Scientist: The target is NAD(P)H-quinone oxidoreductase subunit I, chloroplastic: MPITICWALSAQALKILREPINLALFRRPLGRVYVIPERCKECGFCWSFCPMDVLERSDEFNPNGYRYPKVKSGKENDCVNCKMCSLICPELAIYTVEVS

The starting nanobody, numbered sequentially along its chain, is: QVQLVESGGGLAQAGGSLRLSCAASGRGIYIHAMAWFRQPPGKEREFVAAGRRKSGITYYADSVKGRFTISRDNAKNTVYLQMNSLKPEDTAVYYCAALILDYDYYYPYYIYWGQGTQVTVSS

The predicted pose of the binder on its target:
Amino acid sequence: MPITICWALSAQALKILREPINLALFRRPLGRVYVIPERCKECGFCWSFCPMDVLERSDEFNPNGYRYPKVKSGKENDCVNCKMCSLICPELAIYTVEVS
Amino acid sequence: QVQLVESGGGLAQAGGSLRLSCAASGRGIYIHAMAWFRQPPGKEREFVAAGRRKSGITYYADSVKGRFTISRDNAKNTVYLQMNSLKPEDTAVYYCAALILDYDYYYPYYIYWGQGTQVTVSS
């Protein structure tokens, strides 16, 4: 990772500089995802639109027979609290809060 | 500052068509996703359609599938909603929302909203 940045003086370095490489040098807010499973109808919008790819369909069903979203294993700290999941969810079954 | 401006609303007859536009303005913006929502009279805001920038994935509410099409022009930071086979039930204020990456040292995505455009469909 840091070695790649040191080599980034090539033309390809401009592409890398647009990525959040420098994000490792700065603190950023984290979000924590909360799901209300009984509201979910498994539309898939939340995990399809997550910009950090934090969410997936769980293997578990709610009481109405729908598989609700869960946080991917190993991605518990990758949420950036953008609120896209709550905005796009038609059932308001998922939201995030800022974790300082 | 990012601003979203909707246009193209108005009055249509049942069976007719309208095309909504939502233009995002601002310096150095990258739009991850755009979505359309609507608020029918006396009802809660509801999802209509959404599209992702990179994958081209689109989603539609069941009530509009086959009749509405979301598309975008990334060079103009504009999303469109083509509404065909309009029904009186489509009468609502239509809102555009965008998930936008802010290019500072902080890595935040923020959701921005337009002010809404009225669509009225008469029978």

Colleague: All structures and outcomes here are computed predictions, with no measured affinities behind them.

Scientist: The first candidate swaps Y30E in the binder's CDR1, with Y106F and Y107E in CDR3. What happens?

Colleague: Predicted binding is weaker. Y106 lay against the target's R27, Y107 grazed its M52 and V80, and Y30 had no lasting partner. The candidate has no reliable placement, so we can't tell which swap is responsible. The starting design remains the template, our running best.

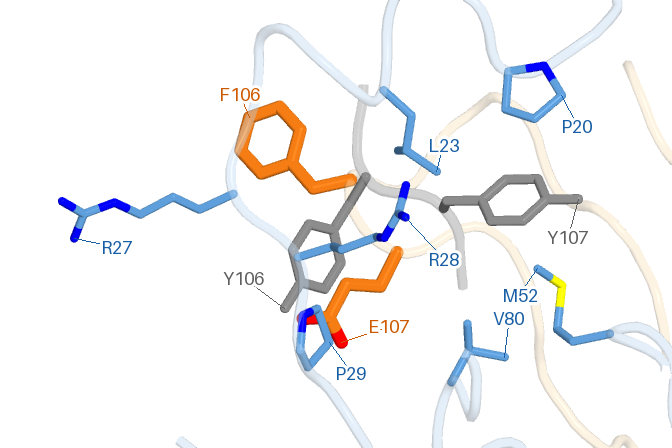
Binder swaps Y106F and Y107E overlaid on the template's pose near target R27, M52 and V80, with old side chains gray, new ones orange and target residues blue. Only one of the repeated predictions is pictured each time, with dashes for its possible hydrogen bonds; the text goes by what most predictions agree on, which may be fewer bonds.

Scientist: What about Y105G, Y106I and I111V, all in CDR3?

Colleague: Computed binding goes down, again without a trustworthy pose. The original residues covered the target's F26, R27 and the K83, M84, L87 patch, respectively. Every replacement is smaller, so lost nonpolar contact is a plausible cause.

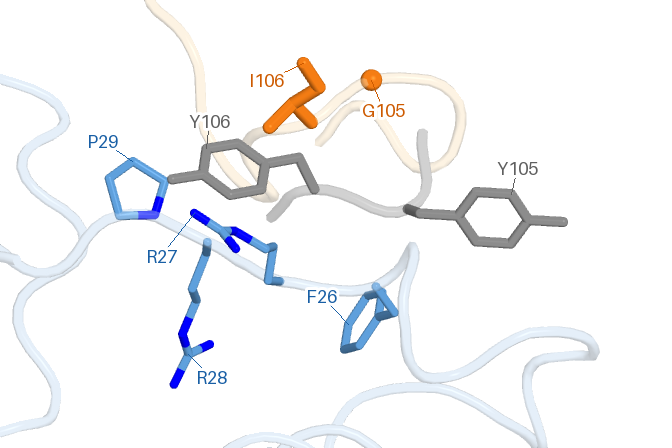
Binder swaps Y106I and Y105G near target F26 and R27.

Scientist: And I57A and Y59F in CDR2, with L101W in CDR3?

Colleague: Predicted affinity is essentially unchanged, so the template stays. In a shifted pose, F59 still touches the target's F45, S48 and F49, but lacks the hydroxyl that hydrogen-bonded to S48. A57 gives up a faint contact with F49, and position 101 engages nothing steadily either way. That hydrogen bond looks dispensable in this combination.

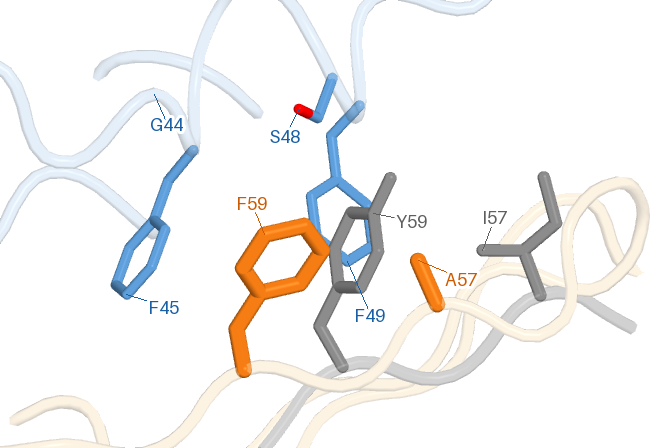
Binder swaps Y59F and I57A beside target F45, S48 and F49.

Scientist: Suppose we combine A50P and R52G in CDR2 with Y106K.

Colleague: That is a poorer predicted binder, with no dependable pose. A50 and R52 both met the target's F49, and R52 hydrogen-bonded to the backbone of its S48. Glycine removes that side chain, proline may distort the strand, and lysine puts positive charge where Y106 met the target's R27. Any of these could contribute.

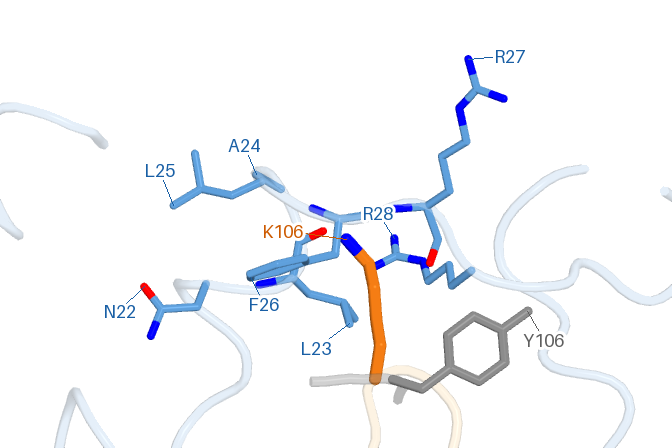
Binder swap Y106K overlaid on the template's pose near target F26, R27 and R28.

Scientist: What does L99N do alone, at the start of CDR3?

Colleague: Predicted affinity increases sharply. Leucine touched the target's P51, C82 and M84, whereas asparagine keeps only M84. The binder repositions, and its H32 gains side-chain contact with the target's F49. Perhaps a compact polar residue lets the surrounding surface settle better, since its own contacts don't explain the gain. This becomes the template.

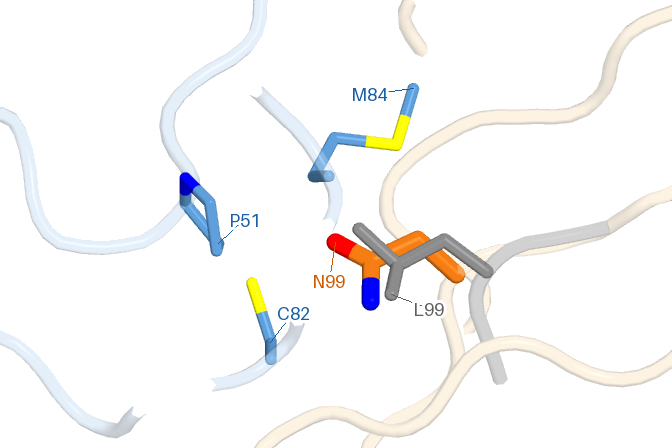
Binder swap L99N beside target P51, C82 and M84.

Scientist: And N99I at that same position?

Colleague: Predicted binding is much weaker. Asparagine rested against the target's M84, but with isoleucine the complex can't be placed with confidence. A nonpolar side chain branching near the backbone may fit badly here, even beside methionine. N99 stays.

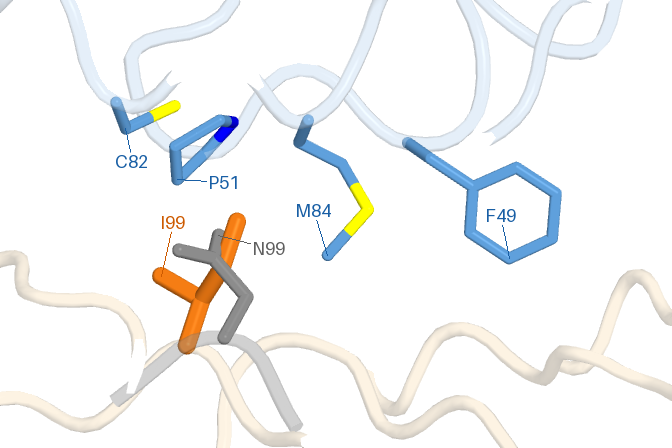
Binder swap N99I near target F49, P51, C82 and M84.

Scientist: How do A33L in CDR1, R52P and Y106M fare?

Colleague: Computed binding goes down steeply, and no credible pose emerges. A33 nestled against the target's F49 and M84, where leucine may be too large. Proline can't reproduce R52's side-chain hydrogen bond to the target's S48, and Y106, which meets the target's W7 in this template, loses its ring. The effects can't be separated.

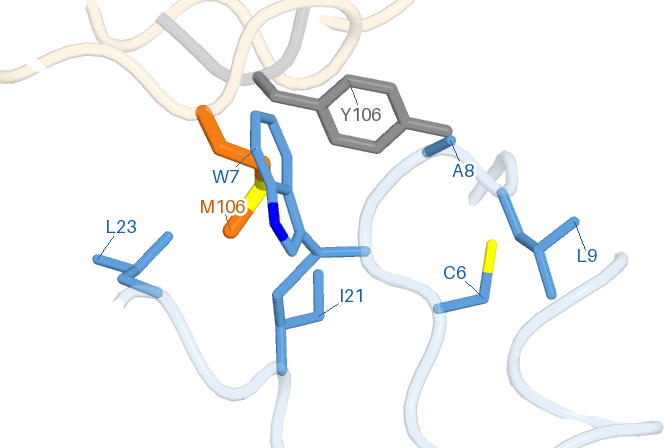
Binder swap Y106M overlaid on the template's pose near target W7, I21 and L23.

Scientist: Take Y59F with the CDR3 swaps Y109I and I111R.

Colleague: They are predicted to diminish binding greatly, leaving the placement unresolved. Y109 covered the target's P51 and M52, and I111 its K83, M84 and L87. Arginine brings positive charge to a largely greasy patch beside a lysine. Since Y59F was tolerated in an earlier combination, I suspect the CDR3 swaps more.

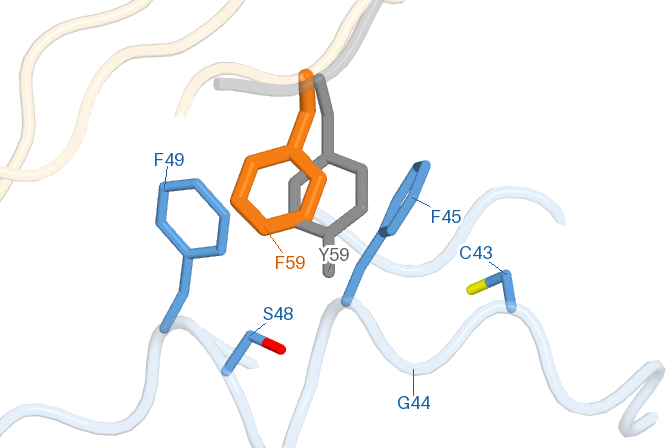
Binder swap Y59F overlaid on the template's pose beside target F45, S48 and F49.

Scientist: What if the swaps are all aromatic: Y59H, Y105F and Y109W?

Colleague: Predicted affinity decreases. The pose moves, and W109 extends beyond the target's P51 and M52 to V80 and C82. H59 retains the target's F45 and F49 but loses the hydrogen bond to S48, while position 105 has no stable contact before or after. Broader coverage at 109 doesn't carry this combination.

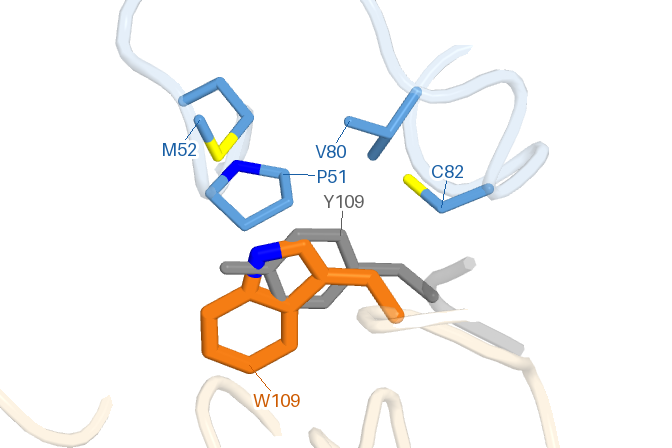
Binder swap Y109W beside target P51, M52, V80 and C82.

Scientist: Next, Y103F, Y107L and I111Y in CDR3?

Colleague: That is a far poorer predicted binder. Y111 leaves the target's K83 and L87, keeps M84, reaches P51 and hydrogen-bonds to F49's backbone. Meanwhile the binder's H32 loses its own bond to that backbone and its contacts with F49 and P51. Positions 103 and 107 contribute little contact either way, so the likeliest reading is that tyrosine displaces a useful anchor.

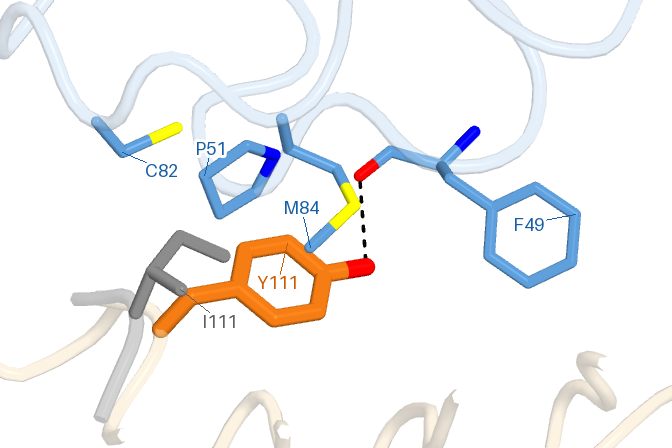
Binder swap I111Y near target F49, P51 and M84, with the old binder overlaid on the new pose.

Scientist: How about R52N in CDR2, with L101Y and Y110S in CDR3?

Colleague: Predicted binding is stronger. N52 preserves the hydrogen bond to the target's S48 backbone and the contact with F49, using a shorter, neutral side chain that may cost less to hold still. Y101 finds no steady partner, and position 110 trades a light brush with the target's P29 for one with C82. No swap can be credited alone, and all three enter the template.

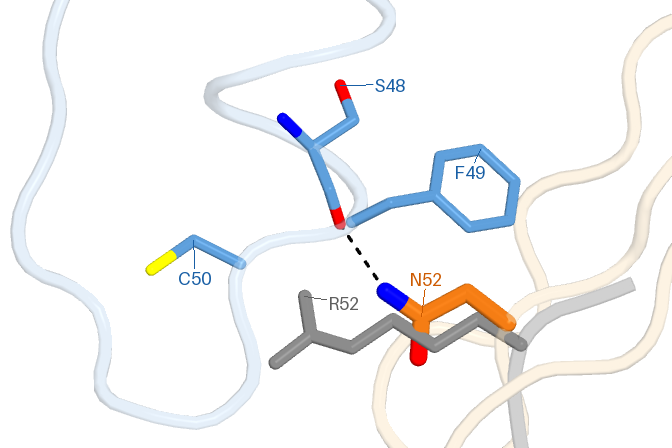
Binder swap R52N beside target S48, F49 and C50.

Scientist: And A35F in CDR1, with Y109I and S110T?

Colleague: Computed binding goes down. F35 newly reaches the target's M84, L87 and I88, but the pose shifts, separating the binder's A33 from M84 and its F47 from I88. I109 holds the target's P51 but loses M52, and T110 only skims C82, as serine did. The added ring may crowd out existing contacts.

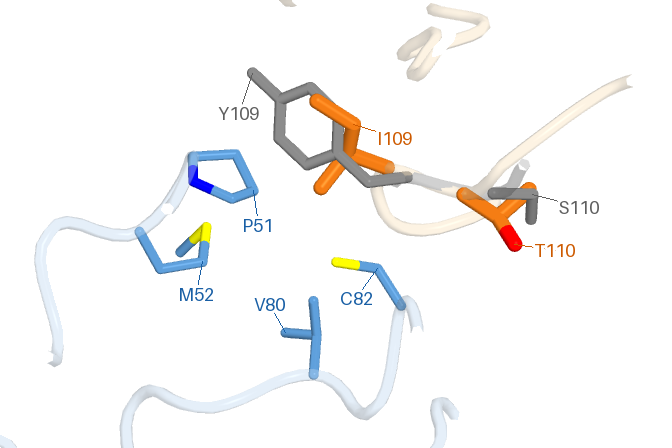
Binder swaps Y109I and S110T near target P51, M52, V80 and C82.

Scientist: What does Y107W do by itself in CDR3?

Colleague: Predicted affinity holds about level. Tyrosine lay against the target's R28 and P29, while tryptophan makes no persistent contact. Elsewhere, the binder's Y103 picks up the target's P20 and its Y109 picks up C82, possibly compensating. The template keeps Y107.

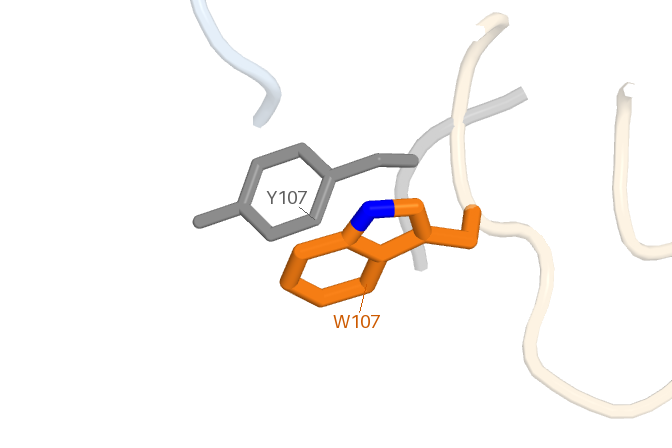
Binder swap Y107W, with the old binder overlaid on the new pose and no target residue close enough to draw.

Scientist: Back at position 99, what about N99Y?

Colleague: It is predicted to diminish binding severely. Asparagine's contact with the target's M84 gives way to a complex with no convincing arrangement. The ring may be hard to accommodate there, though without a pose that is only an inference.

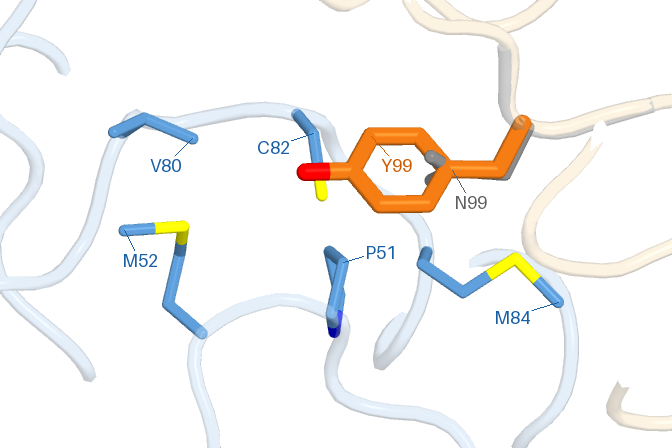
Binder swap N99Y overlaid on the template's pose near target P51, C82 and M84.

Scientist: Consider Y59I in CDR2, with P108A and S110A in CDR3.

Colleague: Together they are predicted to boost binding. In this template Y59 touched only the target's F45. After a shift in pose, I59 meets F45, F49 and I88, a nonpolar cluster that suits isoleucine. Position 108 moves from the target's V80 to P29, and A110 still just grazes C82. The improved fit at 59 is a plausible explanation, but it isn't isolated. All three carry forward.

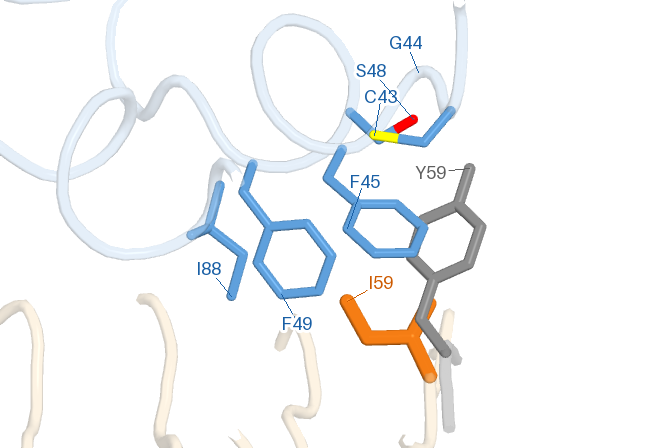
Binder swap Y59I beside target F45, F49 and I88.

Scientist: And N99W on that template?

Colleague: Predicted binding is weaker. Tryptophan keeps the target's M84 and adds contact with C82, including a hydrogen bond to its backbone. But the binder shifts: H32 gains M84, while A33 loses it and I111 loses both K83 and M84. Tryptophan seems to gain at its neighbours' expense. It does find a pose where the smaller isoleucine and tyrosine didn't on earlier templates, so size alone can't explain this position.

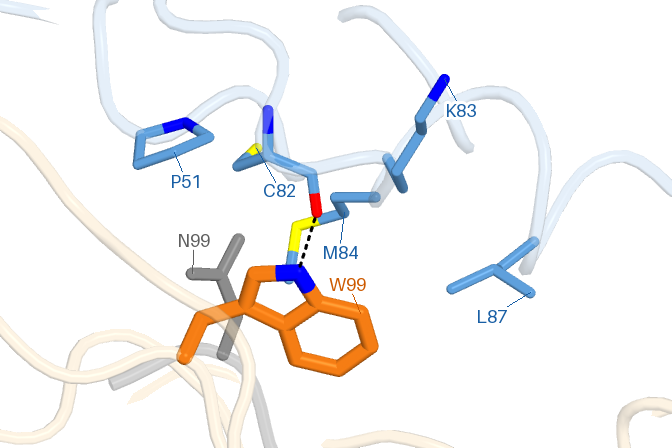
Binder swap N99W beside target C82, K83 and M84.

Scientist: Which design comes out best overall?

Colleague: The template carrying R52N, Y59I, L99N, L101Y, P108A and Y110A. Its predicted binding is much stronger than the starting design's, and its interface is confidently modelled: QVQLVESGGGLAQAGGSLRLSCAASGRGIYIHAMAWFRQPPGKEREFVAAGNRKSGITIYADSVKGRFTISRDNAKNTVYLQMNSLKPEDTAVYYCAANIYDYDYYYAYAIYWGQGTQVTVSS

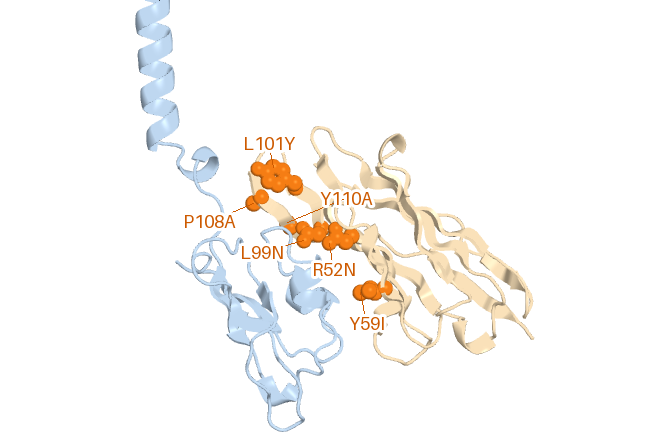
The final complex, with the target pale blue, the binder pale orange and side chains that differ from the start as orange spheres.

Scientist: So what does this target want from a binder?

Colleague: The predictions favor a close nonpolar fit around the target's F45, F49, P51, M84, L87 and I88, with hydrogen bonds to exposed backbone. On the binder, H32 bonds to F49's backbone and N52 to S48's. Small alanines at 33 and 50 sit against F49, and the hydrophobic I59 spans F45, F49 and I88. Y109 covers P51, M52 and C82, while I111 and the framework aromatics F37, F47 and W113 share the stretch from K83 to I88.

The clearest preference, supported by single swaps, is for compact, polar asparagine at binder position 99 over leucine, isoleucine, tyrosine or tryptophan. With less certainty, because the swaps came in groups, the predictions disfavor bulk at 33 and 35, proline at 50 or 52, glycine at 52, and replacing Y109 or I111. Above all, they argue against adding a contact that dislodges those its neighbours already make.